An arginine projected from a helix at one side of the binding site, offering both a positive charge and a long, greasy stem. Nearby lay a second arginine, a hydrophobic patch and strands bearing a tyrosine and a glutamate. This surface belonged to a bacterial acetyltransferase, and the binder was a nanobody. All the structures and binding outcomes here were computed from models of the pair, and none was measured.

The target sequence was: MNEVRDNRAEQEFTLEVDGERAVAAYQLYGDEIVFTHTVVPPAIEGRGVGSRLIRVALDSARDRGLKVLPQCPFVADFIRKHPGYRDLVG

The starting nanobody was: QVQLVESGGGLVQAGGSLRLSCVVSGSIDDIYVVGWYRQAPGKQRELVAAIRSSGRTLYVDSVKGRFTISKDNAKKTVYLQMNSLKPEDTADYFCNLFDLSLSIPDVWGQGTQVTVSS

Residues were numbered sequentially along each chain, without an antibody numbering scheme. Each round mutated the best design so far, called the parent sequence, and was judged against it.

## Round 1: L58H

We began with L58H in the binder's CDR2, where leucine rested against the target's Tyr29 and Glu32. Predicted affinity decreased. Histidine kept both neighbours, but elsewhere the binder's Tyr37 lost its hydrogen bond to the target's Gln71. A flat, polar ring probably fitted this spot less well than leucine, and the parent sequence stayed.

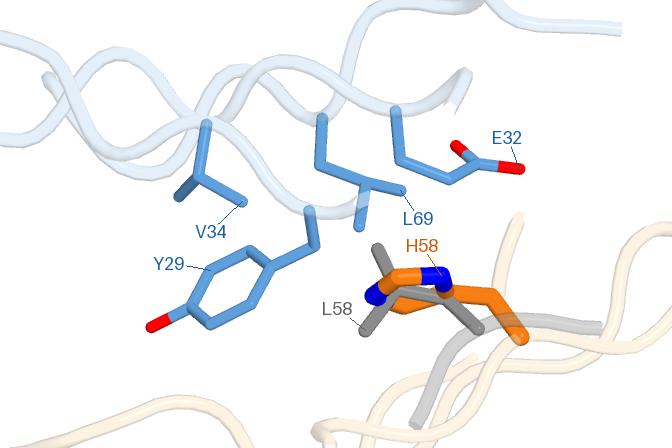
L58H is shown with the target's Tyr29, Glu32, Val34 and Leu69, with the old side chain gray, the new one orange and target residues blue. The close-ups each come from a single predicted structure, whose polar contacts are dashed; the description keeps to bonds found in a majority of the models.

## Round 2: R52E

Next came R52E, also in CDR2. Arg52 formed a salt bridge with the target's Glu32, touched its Lys67 and Gly90, and hydrogen-bonded to its backbone at Val68 and Val89. The mutant was predicted to bind far worse and was dropped. Modelling gave no reliable arrangement of the complex, so any explanation was tentative, but a negative charge would plausibly be repelled by Glu32 and nearby backbone oxygens.

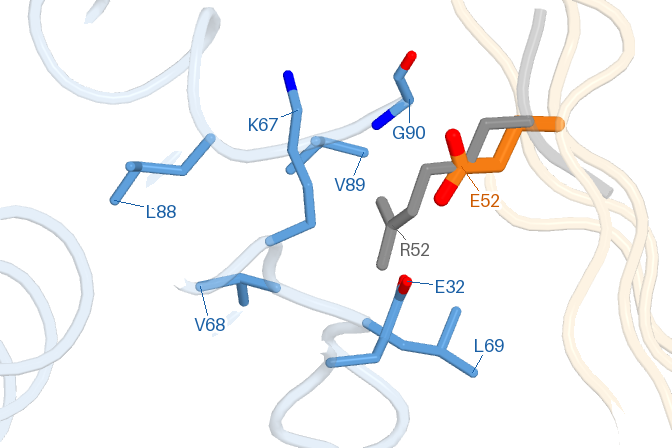
R52E is shown with the target's Glu32, Lys67, Val68, Val89 and Gly90.

## Round 3: V33I

V33I changed a CDR1 valine that lay against the target's Leu69. Predicted affinity rose. Isoleucine held on to Leu69 and also reached the target's Val89, while the binder's Arg56 gained a hydrogen bond to the backbone of the target's Asp31. The extra carbon likely filled space between hydrophobic side chains. This design became the parent sequence.

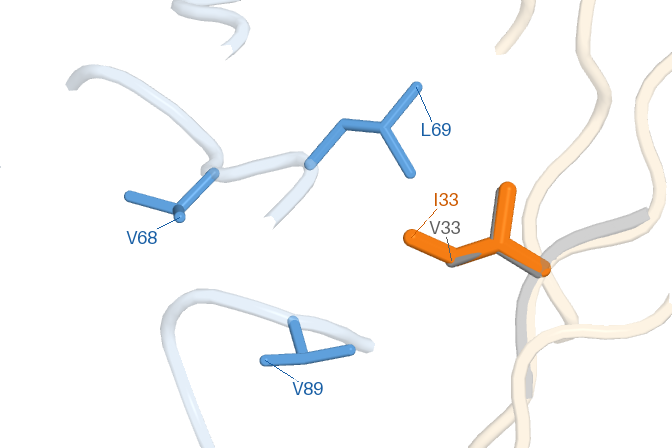
V33I is shown beside the target's Val68, Leu69 and Val89.

## Round 4: L58F

L58F put phenylalanine in place of the CDR2 leucine adjoining the target's Tyr29 and Glu32. The mutation was predicted to be harmful and was set aside. The ring met the same residues, but the binder's Tyr37, Arg56 and Leu100 lost hydrogen bonds to the target. Since histidine had also fared poorly, ring shape seemed a likelier problem than polarity alone.

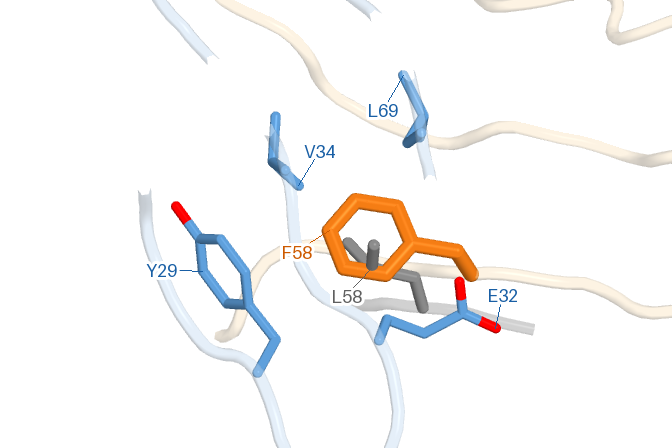
L58F is shown among the target's Tyr29, Glu32, Val34 and Leu69.

## Round 5: F98I+P105D

F98I+P105D altered CDR3, where Phe98 contacted the target's Pro70, Ala76 and Val89, and Pro105 grazed its Ala76 and Arg80. Predicted affinity was essentially unchanged, so the parent sequence remained. Ile98 retained only Pro70, and Asp105 merely brushed Arg80 without forming a salt bridge. The binder's Leu100 gained contact with both target arginines, Arg80 and Arg86. Gains and losses may have cancelled, though the mutations could not be judged separately.

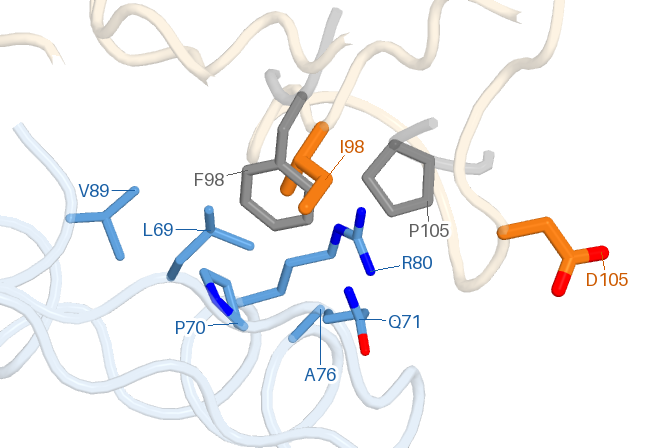
F98I+P105D is shown with the target's Pro70, Gln71, Ala76, Arg80 and Val89.

## Round 6: D99T

D99T replaced a CDR3 aspartate that had no consistent contact with the target. The new design was predicted to bind better. The backbone of Thr99 hydrogen-bonded to the target's Arg80, and the binder's Phe98 also settled against that arginine, although the binder's Asp29 lost its salt bridge to the target's Arg86. A backbone bond needs no particular side chain, so threonine may have acted indirectly, through the shape of the loop. It joined the parent sequence.

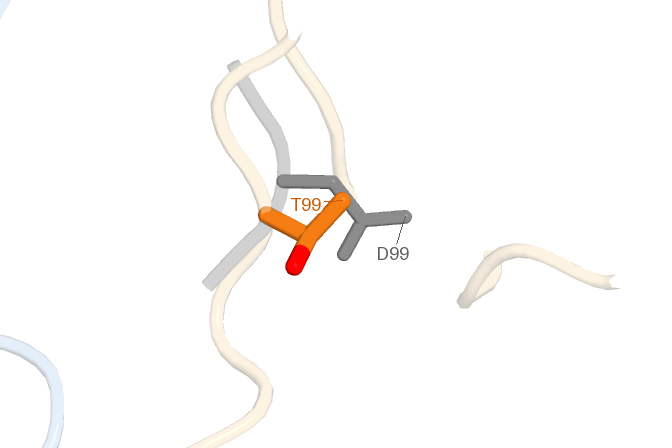
D99T is shown alone, with no target residue close enough to be drawn.

## Round 7: R52V+F98I

R52V+F98I spanned CDR2 and CDR3. Arg52 still paired with the target's Glu32, lay along its Lys67 and bonded to its backbone at Val68 and Val89. Phe98 touched the target's Pro70, Ala76, Arg80 and Val89. Predicted affinity increased, and both mutations were carried forward.

The smaller side chains made only light contact, but other binder residues moved in: Arg56 took up a hydrogen bond to the backbone of Val89, Ile33 reached Pro70, and Leu100 met the target's Ile79. Removing bulk may have let the surfaces settle together differently. Neither mutation could be credited alone, but Arg52 had proved dispensable in this setting, suggesting that the trouble with R52E lay in the added negative charge.

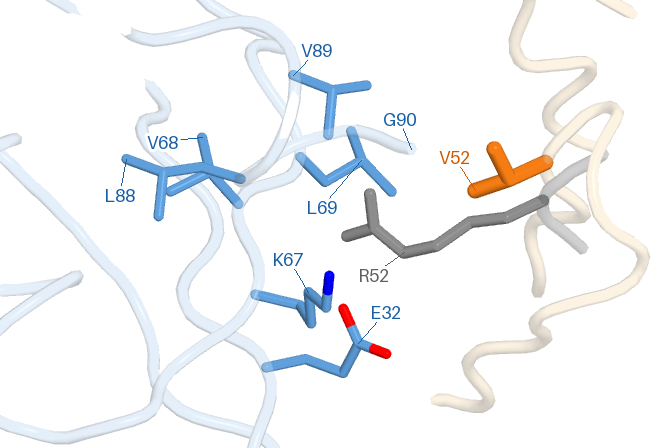
R52V is shown with the target's Glu32, Lys67, Val68, Val89 and Gly90.

## Round 8: I31F

In CDR1, I31F replaced an isoleucine nestled against the target's Arg86 and Gly90. Predicted affinity was lower, and the mutation was discarded. Phenylalanine contacted Arg86 and the target's Val89, but a salt bridge that the parent sequence made between the binder's Asp30 and Arg86 disappeared. The larger ring may have disturbed that neighbouring pair.

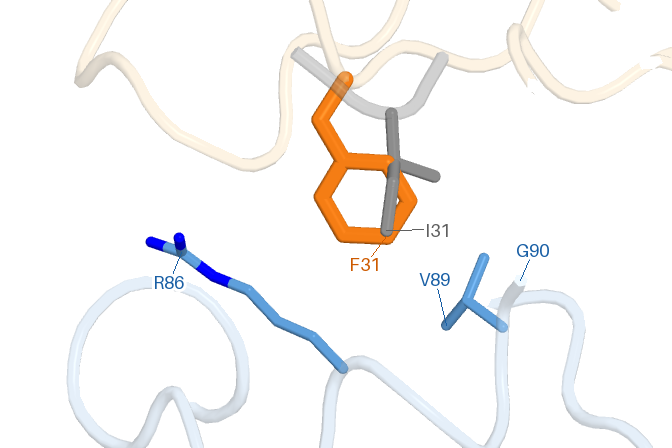
I31F is shown next to the target's Arg86, Val89 and Gly90.

## Round 9: Y59F

Y59F removed the hydroxyl from a CDR2 tyrosine that only skimmed the target's Tyr29. It was predicted to be harmless, with no clear gain either. Phenylalanine made the same faint contact, suggesting that the hydroxyl did little at the interface. The parent sequence kept its tyrosine.

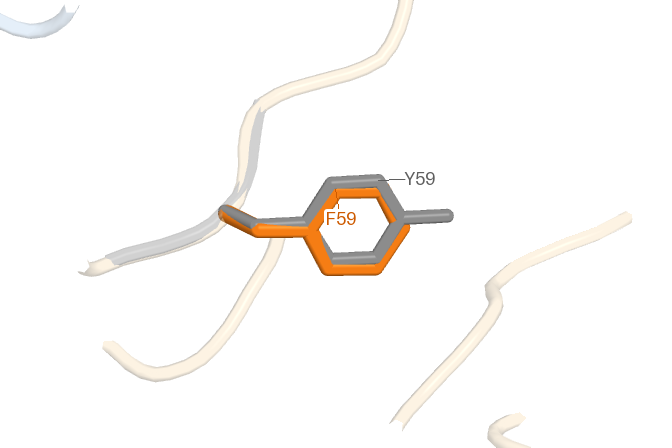
Y59F is shown with no target residue near enough to appear.

## Round 10: R56H

R56H changed the CDR2 arginine that lay against the target's Glu32 and Lys67, formed a salt bridge with Glu32 and hydrogen-bonded to the target's backbone at Val89. Predicted affinity fell sharply. Histidine still touched Glu32 and hydrogen-bonded to it, but the salt bridge and the other contacts were gone. Shorter and mostly uncharged, it apparently could not span these parts of the target. Arginine stayed.

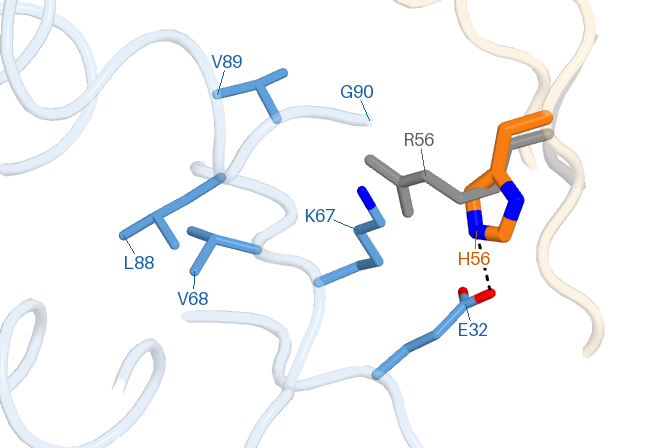
R56H is shown with the target's Glu32, Lys67, Val89 and Gly90.

## Round 11: T99Y+L100A

T99Y+L100A changed adjacent CDR3 residues. Thr99 bonded through its backbone to the target's Arg80, and Leu100 sat against the target's Ile79, Arg86 and Val89. Predicted affinity was much lower, and the pair was rejected. Tyr99 spread across the target's Pro70, Ala76, Ile79, Arg80 and Val89, while Ala100 made only a backbone hydrogen bond to Arg80. The loop seemed to have rearranged, with tyrosine a poor stand-in for leucine despite its broad contact, though either mutation could have been responsible.

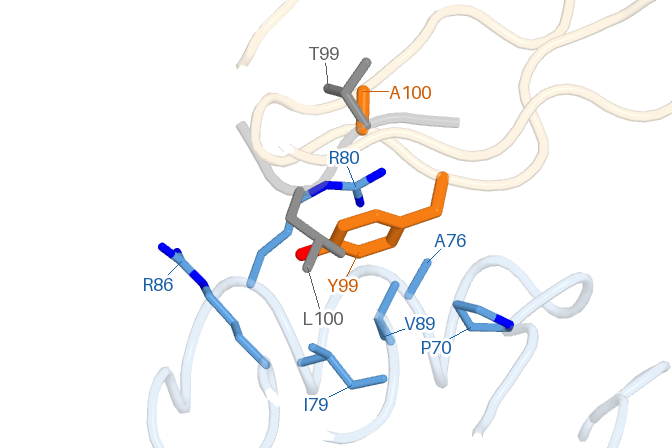
T99Y+L100A is shown with the target's Pro70, Ala76, Ile79, Arg80, Arg86 and Val89.

## Round 12: S101L

S101L enlarged a CDR3 serine that lightly touched the target's Arg80. This variant was predicted to bind worse and was not kept. The new leucine leaned on the target's Arg86, which lost its contacts with the binder's Asp30 and Leu100, and the binder's Leu102 came away from Arg80. The added contact probably displaced more useful ones.

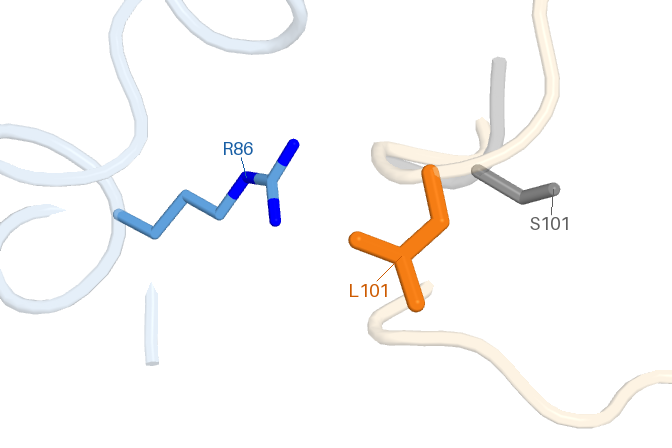
S101L is shown beside the target's Arg86.

## Round 13: I98Y+T99Y

I98Y+T99Y placed tyrosines side by side in CDR3. Ile98 had skirted the target's Pro70, Gln71, Ala76 and Arg80, and Thr99 had its backbone bond to Arg80. The combination was predicted to be very harmful. Tyr98 rested on Ala76, but Tyr99 only grazed Arg80. The binder's Leu100 left the target's Ile79, and the binder's Asp30 lost its salt bridge. Together the rings likely crowded the loop out of position, and neither was retained.

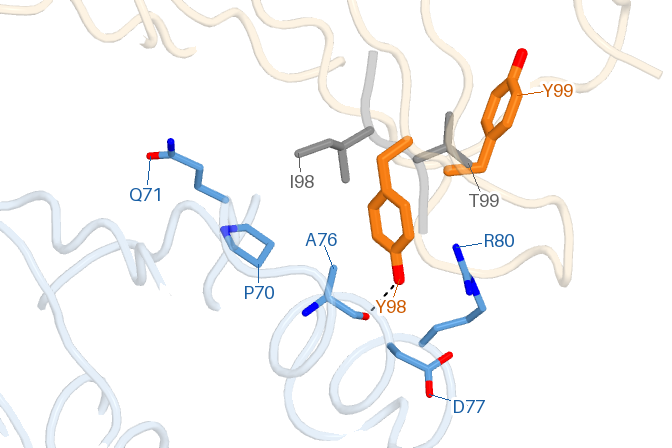
I98Y+T99Y is shown with the target's Pro70, Gln71, Ala76, Asp77 and Arg80.

## Round 14: T99D

T99D restored the original aspartate in place of the threonine whose backbone bonded to the target's Arg80. Predicted affinity fell, so threonine stayed. Aspartate made the same backbone bond, which therefore could not explain the preference. However, the binder's Asp30 and Leu100 lost the target's Arg86, and the binder's Leu102 swapped its packing against Arg80 for a backbone hydrogen bond. This again suggested that position 99 influenced how the loop sat.

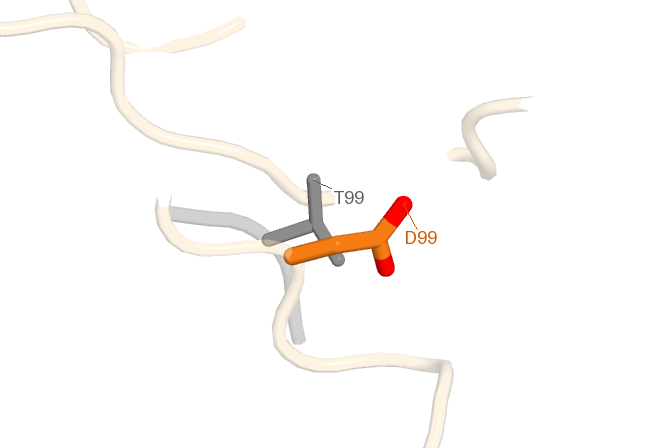
T99D is shown without target residues, none being close enough to draw.

## Round 15: L100I

L100I shifted a branch within the CDR3 side chain that contacted the target's Ile79, Arg86 and Val89. Predicted affinity decreased steeply, and leucine was retained. Isoleucine kept Arg86 and Val89 but missed Ile79, and the binder's Asp30 again lost its salt bridge. The two amino acids are isomers, so shape was the likely cause: branching nearer the backbone seemed to deny isoleucine the same fit.

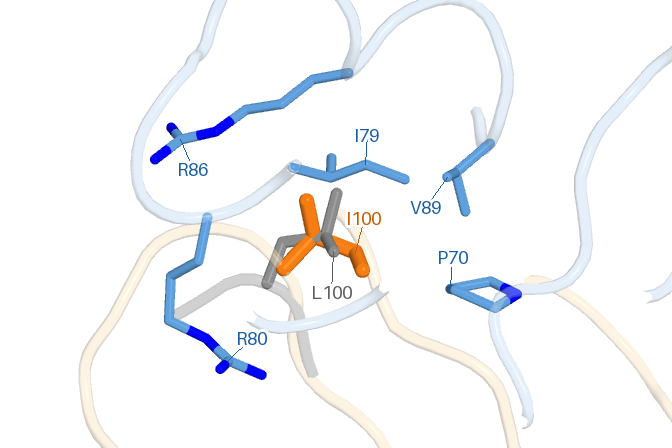
L100I is shown among the target's Pro70, Ile79, Arg80, Arg86 and Val89.

## Round 16: I31Y

I31Y returned to the CDR1 isoleucine beside the target's Arg86 and Gly90. The mutant was predicted to bind worse, leaving the parent sequence in place. Tyrosine made only glancing contact with Arg86, and the salt bridge from the binder's Asp30 vanished, just as with phenylalanine. An aromatic ring appeared to suit this corner poorly, with or without a hydroxyl.

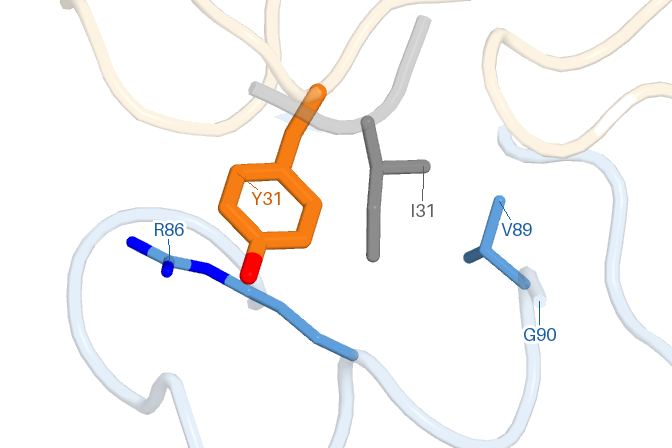
I31Y is shown next to the target's Arg86, Val89 and Gly90.

## Round 17: L58F+I98F

L58F+I98F combined changes in CDR2 and CDR3. Leu58 touched the target's Tyr29 and Glu32, while Ile98 lightly met its Pro70, Gln71, Ala76 and Arg80. Predicted affinity was far lower, and the design was dropped. Phe58 kept Glu32 but traded Tyr29 for the target's Leu69. Phe98 lay against Pro70, which the binder's Ile33 no longer reached. L58F had already been unfavorable alone in an earlier parent sequence, so it probably contributed, but the share of each mutation was unresolved.

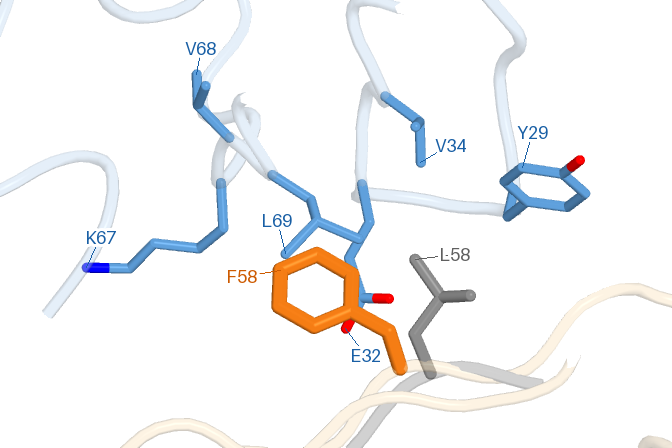
L58F is shown with the target's Tyr29, Glu32, Val34, Lys67 and Leu69.

## The design and the site

The best design was the one from round 7, carrying V33I+R52V+F98I+D99T. It was predicted to bind far better than the starting nanobody, and its interface was modelled with confidence.

Its sequence was: QVQLVESGGGLVQAGGSLRLSCVVSGSIDDIYIVGWYRQAPGKQRELVAAIVSSGRTLYVDSVKGRFTISKDNAKKTVYLQMNSLKPEDTADYFCNLITLSLSIPDVWGQGTQVTVSS

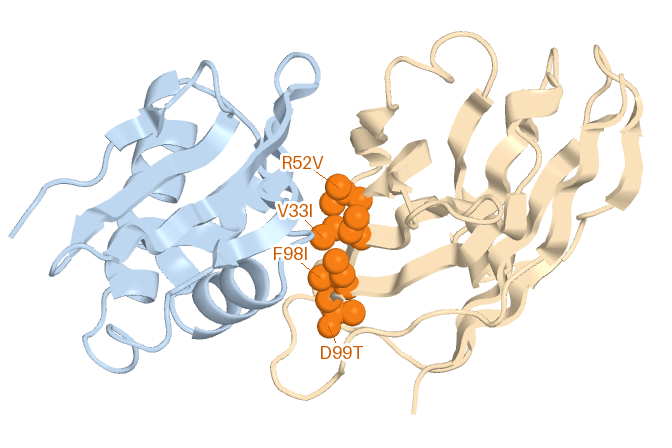
The whole final complex is shown with the target pale blue, the binder pale orange and the side chains that differ from the start as orange spheres.

The predictions favored well-fitted aliphatic side chains over the target's hydrophobic centre: isoleucine at binder position 33 against Leu69, Pro70 and Val89, and leucine specifically at 100 against Ile79, Arg86 and Val89. On the strands, they favored the long, positive Arg56 reaching the target's Glu32 and Val89 backbone, and Leu58 beside the target's Tyr29.

The target's arginines took both packing and charge partners in the final model. Arg86 met the binder's Ile31 and Asp30, while Arg80 met the binder's Leu102, Asp106 and the backbone of Thr99, where threonine was preferred to aspartate. Valine at binder position 52 and isoleucine at 98 were favored as a pair.

What the predictions disfavored in the binder was glutamate at 52, histidine at 56, rings at 31 or 58, paired tyrosines at 98 and 99, leucine at 101 and even isoleucine at 100. Above all, they favored side chains that filled their own space without dislodging their neighbours.